Client: The target is the RIO-type serine/threonine-protein kinase Rio1 from Thermoplasma acidophilum.

Target sequence: MVFRAVSGKKFVAVKIFKMSTLKFMSIRKYIEGDQRFSKIRIDRNDIVPVWVRKEYTNLMALENAHVPAPKPIGFFKNILVMSYIGTKSGPAPQLKDVEIDEGIYDQVIDGMRRMYANRIVHADLSEYNMLFHRKVYFIDLAQAVDMDHPMAAEFLERDIVNVSNFFQKHGIETDPDKIREYIKKK

Starting minibinder sequence: MRRRRVRVRADFEDGDAIEIDIIVEEEPGKLPIIHASADVNGQTYPLVILNFDFDSPEETIDVSLAIIEILAKVFGIKNVKSISISIEED

Co-folded model of the target and the binder:
């Protein structure tokens, strides 16, 4: 069992999804354009389970791509169960609250390159959706899309700009062109 | 301080059992503290509940039943015999 491998205590994360009426229209585009979900009917009553399934599917994709992220365990209705990233004292901090260095930067752009190489775009990447616990972990994957999504290029560019802005603010010598070149090159 | 505890236990035909125990502690002017665990056949797993605000015992029960469904599938446990629910408030 995955959650028995942690040193000492076996911690499991439970993510519970709730959506307001106003958010229905904003998340719909991430599902409708995603070929993996092209045959699923989307309406207000069913969108939360689809969103949960999408996060589970994306976490499986990141695991297969060797991108550090919570390991998905299972999902049902509006609940996702996955591995916990943190200690008994609390969750691992978001990158916005961590002292930034070149090592962290290298891990972030390497994760982005691995996602791109495996045709995955996070689509909401920022210092709020990355945790640090001995290494960088990517979280909040429900909106992530396959490269075949019509907006994938636009979403990827947004991720690149957000990451660039964050690291520039913390003294890392980088820009969107440098990151884009790195993640698209092999 | 206000404290609510919801325990949901499923017993299965073959003797397996899964119990979810969620305690919500509230203090005026502070965010709620949630203590949660799952017991699967005597083995306890601490649960960290993310991005959730428990508004009612009914929601807590629904969440607990969903977690039981997930864990039963993960452990290959089938055929619910009974479900027991306990709600405690101070």
């Amino acid at each position: 069992m995955v959650f028995r491998a942690v040193s000492g205590k076996k911690f499991v994360a439970v993510k519970i999804f709730k959506m307001s009426t106003l958010k229905f229209m904003s998340i719909r585009k991430y599902i409708e354009g995603d070929q993996r979900f092209s045959k699923i009917r989307i309406d207000r009553n069913d969108i939360v389970p689809v969103w949960v399934r999408k996060e589970y599917t994306n976490l499986m994709a990141l695991e297969n791509a060797h991108v550090p992220a919570p390991k998905p365990i299972g999902f049902f209705k509006n609940i996702l169960v996955m591995s916990y990233i943190g200690t008994k004292s609390g969750p691992a901090p978001q990158l916005k609250d961590v002292e930034i260095d070149e090592g962290i930067y290298d891990q972030v752009i390497d994760g982005m390159r691995r996602m791109y190489a495996n045709r995955i775009v996070h689509a909401d990447l920022s210092e709020y959706n990355m945790l640090f616990h001995r290494k960088v972990y990517f979280i909040d994957l429900a909106q992530a899309v396959d490269m075949d999504h019509p907006m994938a290029a636009e979403f990827l560019e947004r991720d690149i700009v957000n990451v660039s802005n964050f690291f520039q603010k913390h003294g890392i010598e980088t820009d969107p062109d440098k990151i884009r070149e790195y993640i698209k090159k092999k | 301080m206000r404290r609510r505890r919801v325990r949901v236990r499923a017993d299965f035909e073959d003797g397996d059992a899964i119990e979810i125990d969620i305690i919500v502690e509230e203090e005026p002017g502070k965010l709620p503290i949630i203590h949660a665990s799952a017991d699967v056949n005597g083995q306890t797993y601490p649960l960290v509940i993310l991005n959730f605000d428990f508004d009612s015992p009914e929601e807590t029960i629904d969440v607990s039943l969903a977690i039981i469904e997930i864990l039963a599938k993960v452990f290959g446990i089938k055929n619910v015999k009974s479900i027991s629910i306990s709600i405690e408030e101070d």

Consultant: All structures and outcomes here are computed predictions, with no assay behind them.

Client: Does Glu59Arg leave the binder's affinity intact?

Consultant: No, predicted affinity drops. Glu59, on the binder's helix, forms a salt bridge with target Lys18, while arginine finds no lasting partner. Putting a positive charge near that lysine is the likely cost. The starting design remains the reference, meaning the best so far, on which each step builds.

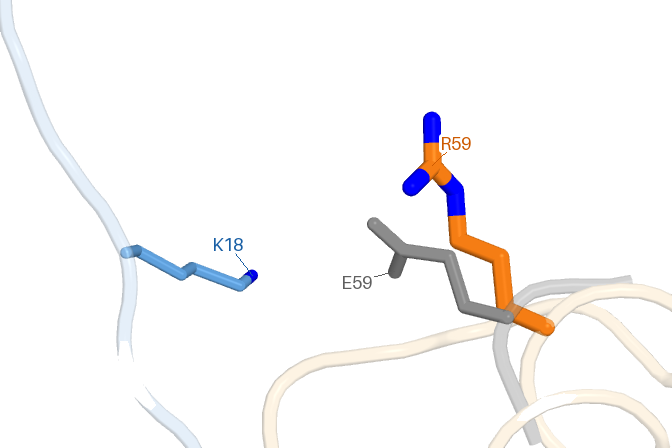
Glu59Arg near target Lys18, with the old side chain gray, the new one orange and the target blue. Here and below, any dashes link polar atoms that lie close in one sampled model; only those that persist from model to model count as bonds in the text.

Client: What's the binding outcome of Tyr45Met?

Consultant: No meaningful shift is predicted. Position 45 lies on the binder's fourth strand, which pairs with a target strand. Tyrosine rests against target Phe3, and the flexible methionine also reaches target Ala5 and Val12. That wider reach brings no clear benefit here, so the change is not kept.

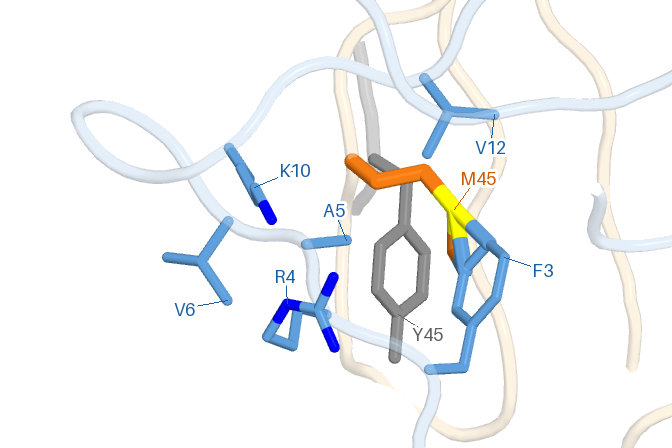
Tyr45Met with target Phe3, Arg4, Ala5, Val6, Lys10 and Val12.

Client: Is the Val63Met variant worse at binding than the reference?

Consultant: Yes, it is predicted to be worse. Both side chains touch target Ile16 and Ile79 from the helix, but with methionine the binder loses its Glu59 salt bridge and the contacts of Tyr45 and Phe75 with target Phe3. The longer chain may shift how the binder sits. Valine stays.

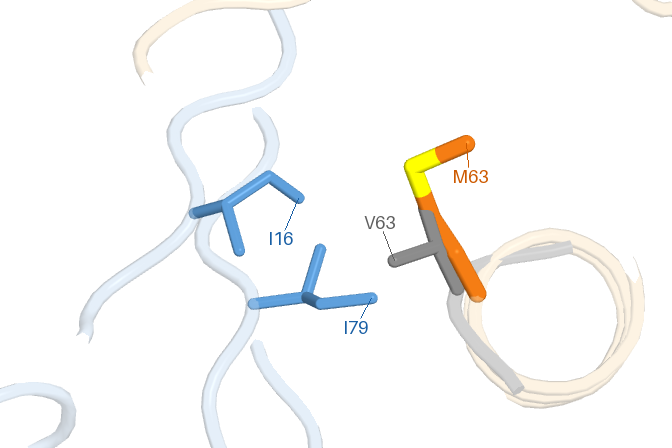
Val63Met with target Ile16 and Ile79.

Client: Weaker or stronger: the binder with Asp53Gln + Ile70Leu + Val74Phe?

Consultant: Neither, in the prediction. Loop position 53 only grazes target Lys18 either way. On the helix, Leu70 keeps target Gly74, Phe75, Phe76 and Val81 but loses Ile79, while binder Phe74 extends beyond target Met1 to Phe3 and Ile73. Gains and losses may cancel, and the reference stands.

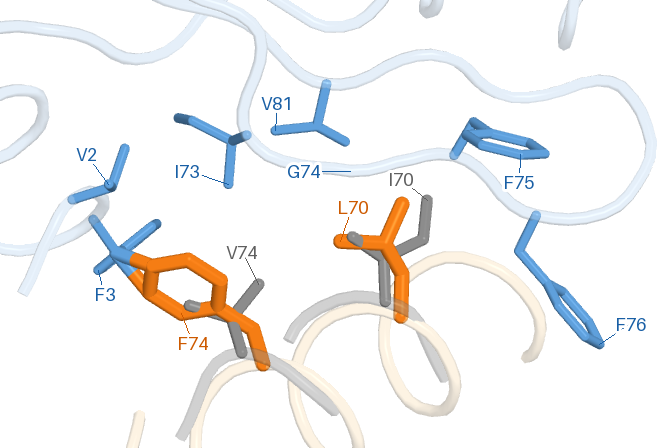
Ile70Leu + Val74Phe with target residues including Phe3, Ile73, Phe76 and Val81.

Client: How would Ile49Asp + Asp55Trp + Val63Leu change engagement with the target?

Consultant: It greatly weakens predicted engagement, and the set is dropped. In the reference, binder Ile49 and Val63 both cover target Ile16, while loop residue Asp55 has no stable partner. A charge against that hydrophobic surface is a plausible culprit, but the variant cannot be placed reliably on the target, and no single change can be blamed.

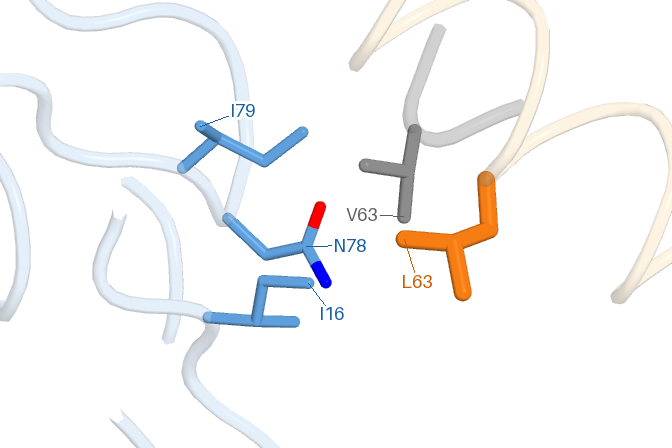
Val63Leu with target Ile16, Asn78 and Ile79.

Client: Does Gln43Glu + Phe52Leu + Ile70Ser leave affinity intact?

Consultant: No, predicted affinity falls sharply, leaving no trustworthy bound structure. Binder Gln43 has no regular contact to lose, but Phe52 lies against target Ile16 and Lys18, and binder Ile70 nestles among target Phe76, Ile79, Val81 and their neighbors. A small polar serine probably serves that patch poorly, though the changes are not separated. None is kept.

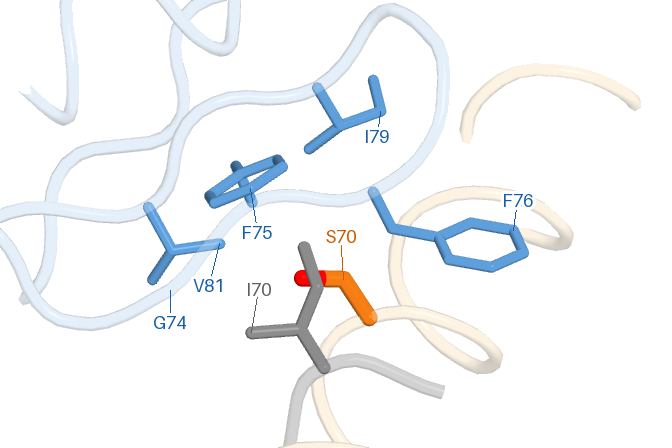
Ile70Ser with target Gly74, Phe75, Phe76, Ile79 and Val81.

Client: What's the binding outcome of Phe52Tyr + Phe75Tyr?

Consultant: A predicted improvement, and this becomes the reference. In the binder's loop, Tyr52 still meets target Ile16 and Lys18. On its helix, Tyr75 keeps target Phe3 and gives up Met1. Hydroxyls may suit partly exposed rings, but the contacts don't explain the gain or show which change supplies it.

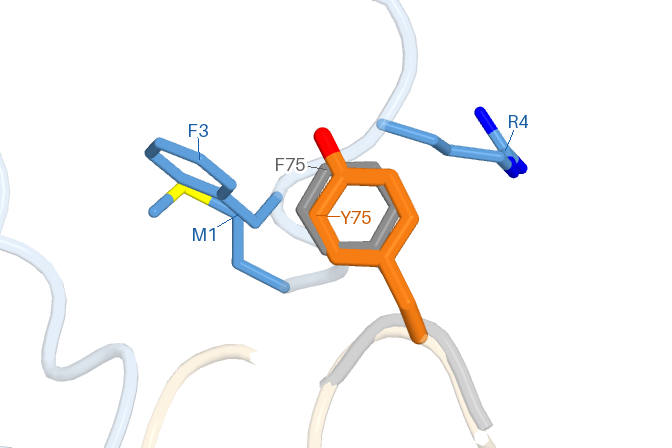
Phe75Tyr with target Met1, Phe3 and Arg4.

Client: Is the Glu69Val + Val74Phe variant worse at binding than the reference?

Consultant: Probably, though the prediction leaves some doubt. Binder position 69 keeps target Phe76, and binder Phe74 presses on target Ile73, which valine only brushes. However, binder Tyr45, Leu71 and Tyr75 all lose target Phe3, perhaps because the bulky ring disturbs that corner. The pair is set aside.

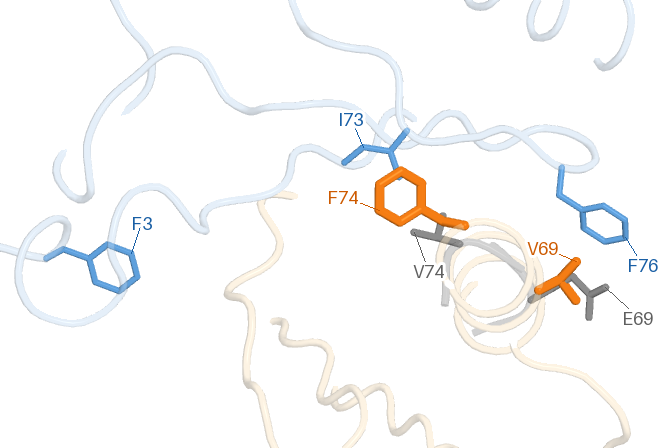
Glu69Val + Val74Phe with target Phe3, Ile73 and Phe76.

Client: Weaker or stronger: the current reference with Tyr45Met?

Consultant: Stronger, as modelled, so Met45 is carried forward. It gives up tyrosine's contact with target Phe3 and only skims target Lys10 and Val12, which doesn't explain the gain. The same change is neutral in the starting design, so its value seems to depend on the binder's new tyrosines.

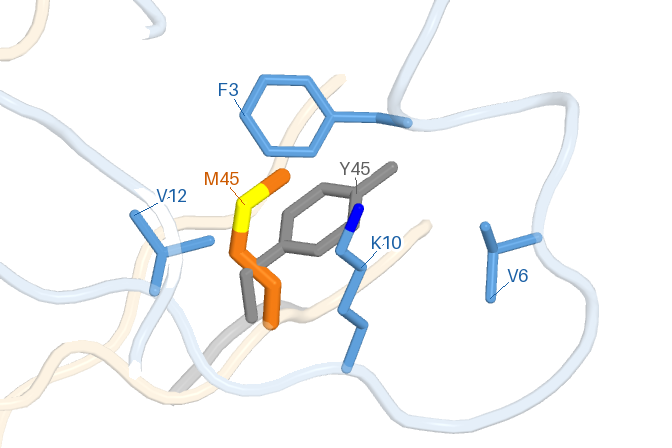
Tyr45Met with target Phe3, Val6, Lys10 and Val12.

Client: How would Thr44Glu change engagement?

Consultant: It leaves predicted engagement unchanged. This fourth-strand threonine has no consistent partner, and glutamate merely brushes target Val6 and Ser7, forming no salt bridge. Binder Met45 picks up target Val6 and Val12 without clear benefit, so threonine stays.

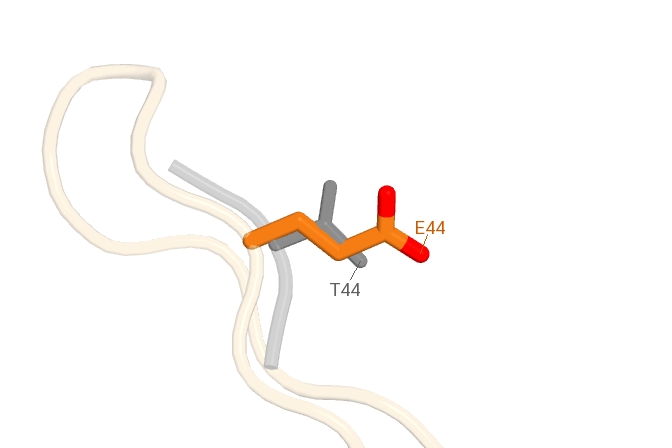
Thr44Glu, with no target residue close enough to draw.

Client: Does Ala10Val + Ala66Ser leave affinity intact?

Consultant: Yes, predicted affinity is intact. Position 10, on the binder's first strand, stays out of the interface. On the helix, serine touches target Ile79 as alanine does, suggesting that another small residue fits there. The reference is unchanged.

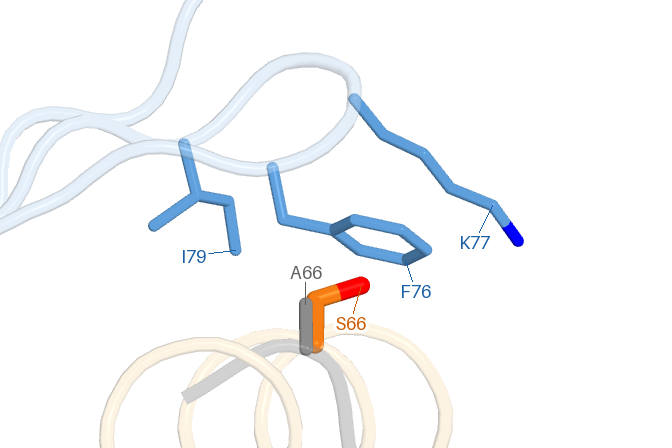
Ala66Ser with target Phe76, Lys77 and Ile79.

Client: What's the binding outcome of Val24Ile + Ser86Glu?

Consultant: No meaningful shift is computed. These positions sit on the binder's second and fifth strands and make no sustained target contact before or after, which is probably why the extra bulk and charge matter little. Neither is adopted.

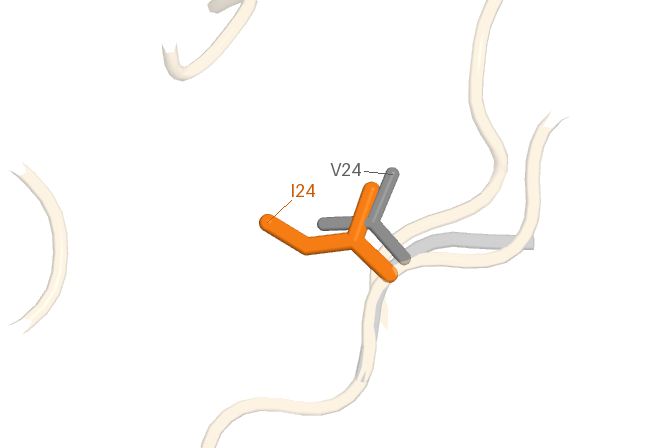
Val24Ile, with no target residue near enough to show.

Client: Is the Ser64Gln + Ala66Ser + Val74Ala variant worse at binding than the reference?

Consultant: Yes, it is predicted to be worse and is dropped. Of these helix positions, 64 stays off the target and 66 keeps target Ile79. Binder Val74 leans on target Phe3, whereas alanine just grazes target Ile73. Binder Asp55 also loses a salt bridge to target Lys18. Since Ser66 is tolerated in an earlier step, trimming position 74 is the likeliest cause, though it isn't isolated.

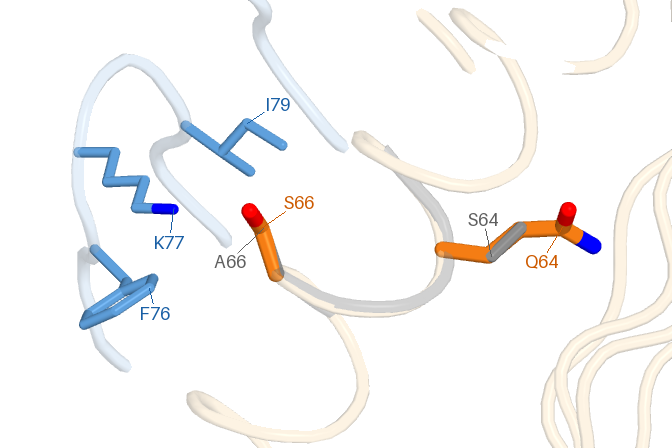
Ser64Gln + Ala66Ser with target Phe76, Lys77 and Ile79.

Client: Weaker or stronger: the binder with Pro46Ala?

Consultant: Stronger in the prediction, making it the reference. Alanine keeps proline's contact with target Phe11 and its backbone hydrogen bond to target Val12, and adds a backbone bond to target Lys10. Proline has no amide hydrogen to donate, so replacing it probably lets the fourth strand pair further along the target's strand.

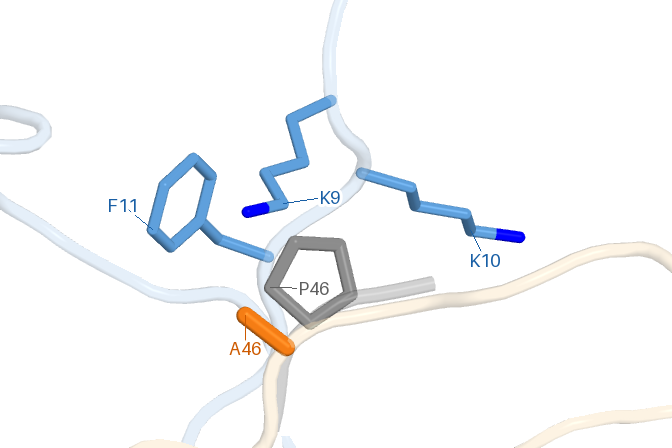
Pro46Ala with target Lys9, Lys10 and Phe11.

Client: How would Met45Tyr change engagement now?

Consultant: It weakens predicted engagement, so methionine stays. Binder Met45 now lies against target Lys10 and Val12, while tyrosine keeps Lys10 but trades Val12 for Phe3. In this setting, a flexible chain seems to fit the paired strands better than a rigid ring.

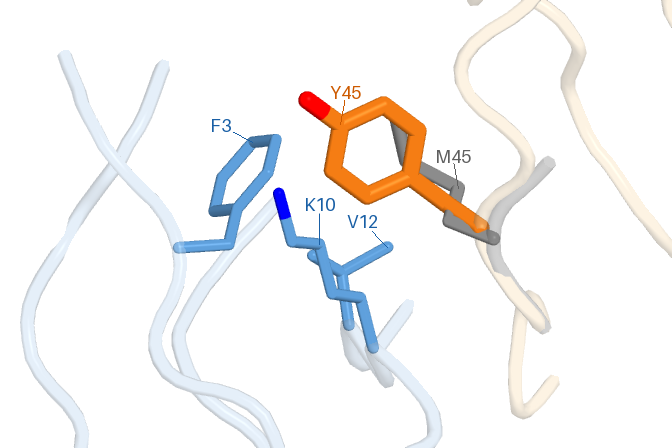
Met45Tyr with target Phe3, Lys10 and Val12.

Client: Does Ala66Gly + Ile67Leu leave affinity intact?

Consultant: Yes, it is expected to hold. Without alanine's methyl group, binder position 66 only skims target Ile79 and Phe76. Next to it, Leu67 keeps target Val14 and adds Ile79, possibly covering what glycine gives up. The pair is not carried forward.

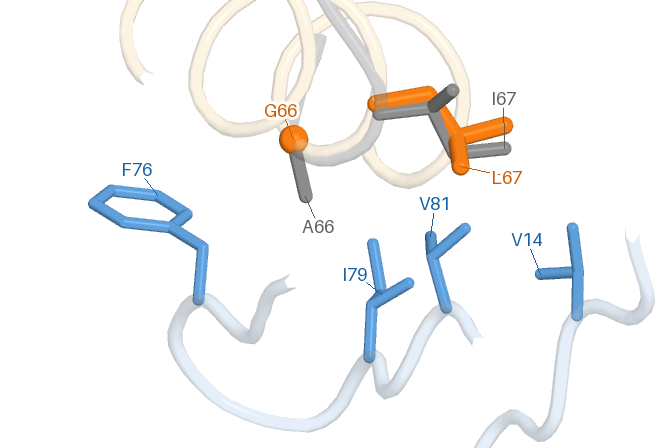
Ala66Gly + Ile67Leu with target Val14, Phe76, Ile79 and Val81.

Client: What's the binding outcome of Gln43Asp?

Consultant: No meaningful shift is predicted. On the fourth strand, aspartate forms a salt bridge with target Lys10 where glutamine has no fixed partner, but binder Met45 loses target Val12. The effects may offset each other, or the bridge may be too exposed to water to add much. Gln43 stays.

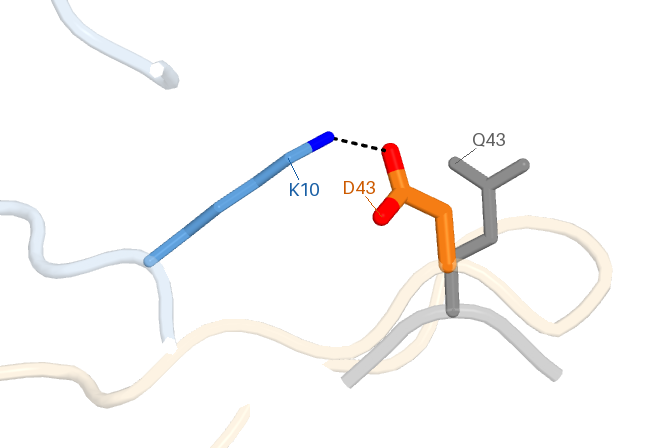
Gln43Asp with target Lys10.

Client: Is the Glu58Gln + Ala66Gly + Ile87Val variant worse at binding than the reference?

Consultant: No, it is predicted to be slightly better and becomes the reference. Binder positions 58, on the helix, and 87, on the fifth strand, hold no target contact in either form. Gly66 loosens its touch on target Ile79, while binder Val74 gains target Ile73. The helix may settle a little differently, but that contact also appears in the neutral Gly66 step, so the cause is unclear.

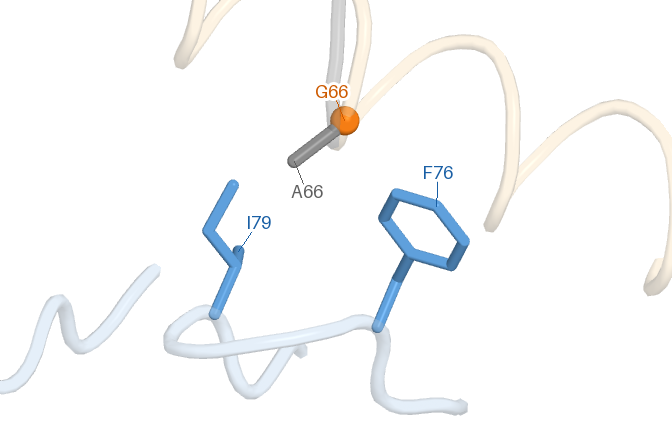
Ala66Gly with target Phe76 and Ile79.

Client: Weaker or stronger: the binder with Ile67Met?

Consultant: Neither, as modelled. Methionine keeps this helix position against target Val14 and also reaches target Val81. Together with the leucine variant, this suggests that several hydrophobic shapes serve about equally. Isoleucine stays.

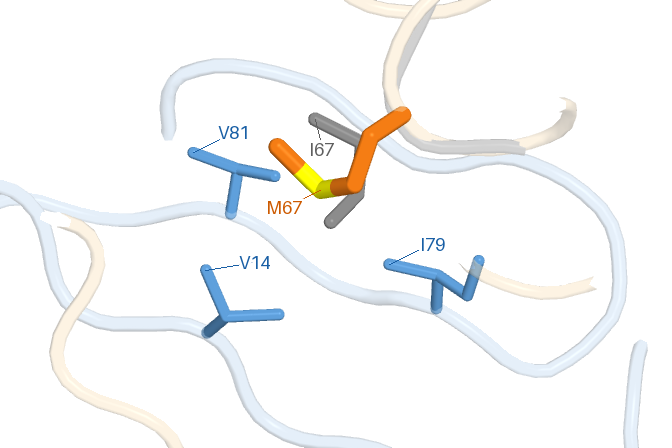
Ile67Met with target Val14, Ile79 and Val81.

Client: Which design comes out best overall?

Consultant: The one carrying Tyr45Met + Pro46Ala + Phe52Tyr + Glu58Gln + Ala66Gly + Phe75Tyr + Ile87Val, which is predicted to bind far better than the start, with a confidently modelled interface.

Its sequence: MRRRRVRVRADFEDGDAIEIDIIVEEEPGKLPIIHASADVNGQTMALVILNYDFDSPQETIDVSLGIIEILAKVYGIKNVKSISISVEED

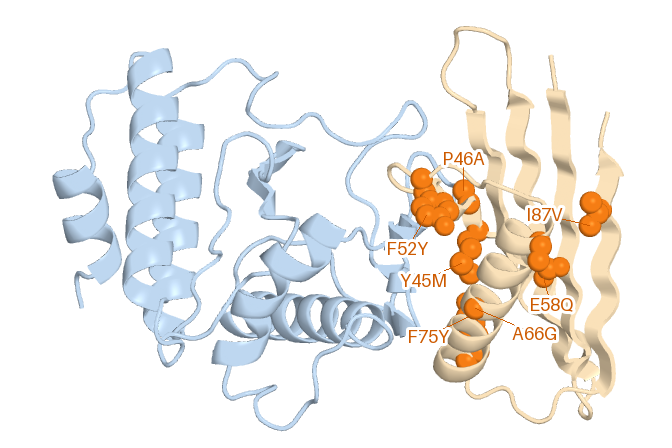
The whole final complex, with the target pale blue, the binder pale orange and side chains that differ from the start as orange spheres.

Client: What does this target want from a binder?

Consultant: The predictions favor backbone pairing, with binder positions 46, 48 and 50 hydrogen-bonded along target Lys10, Val12 and Val14. Alanine is preferred to proline at 46, and methionine to tyrosine at 45 once the binder has Tyr52 and Tyr75.

They also favor a hydrophobic helix face, with binder Val63, Ile67 and Ile70 covering target Val14, Ile16, Phe76, Ile79 and Val81, and binder Val74 and Tyr75 meeting target Phe3. Small residues fit at binder position 66, and 67 tolerates other hydrophobic chains. Around target Lys18, the favored binder offers an aromatic ring at 52 and acidic side chains at 55 and 59.

The predictions argue against arginine at binder position 59 and methionine at 63. Less directly, since the evidence comes from combined changes, they warn against charged or polar replacements for Ile49 and Ile70, and against shrinking Val74, where a bulky ring shows no advantage either.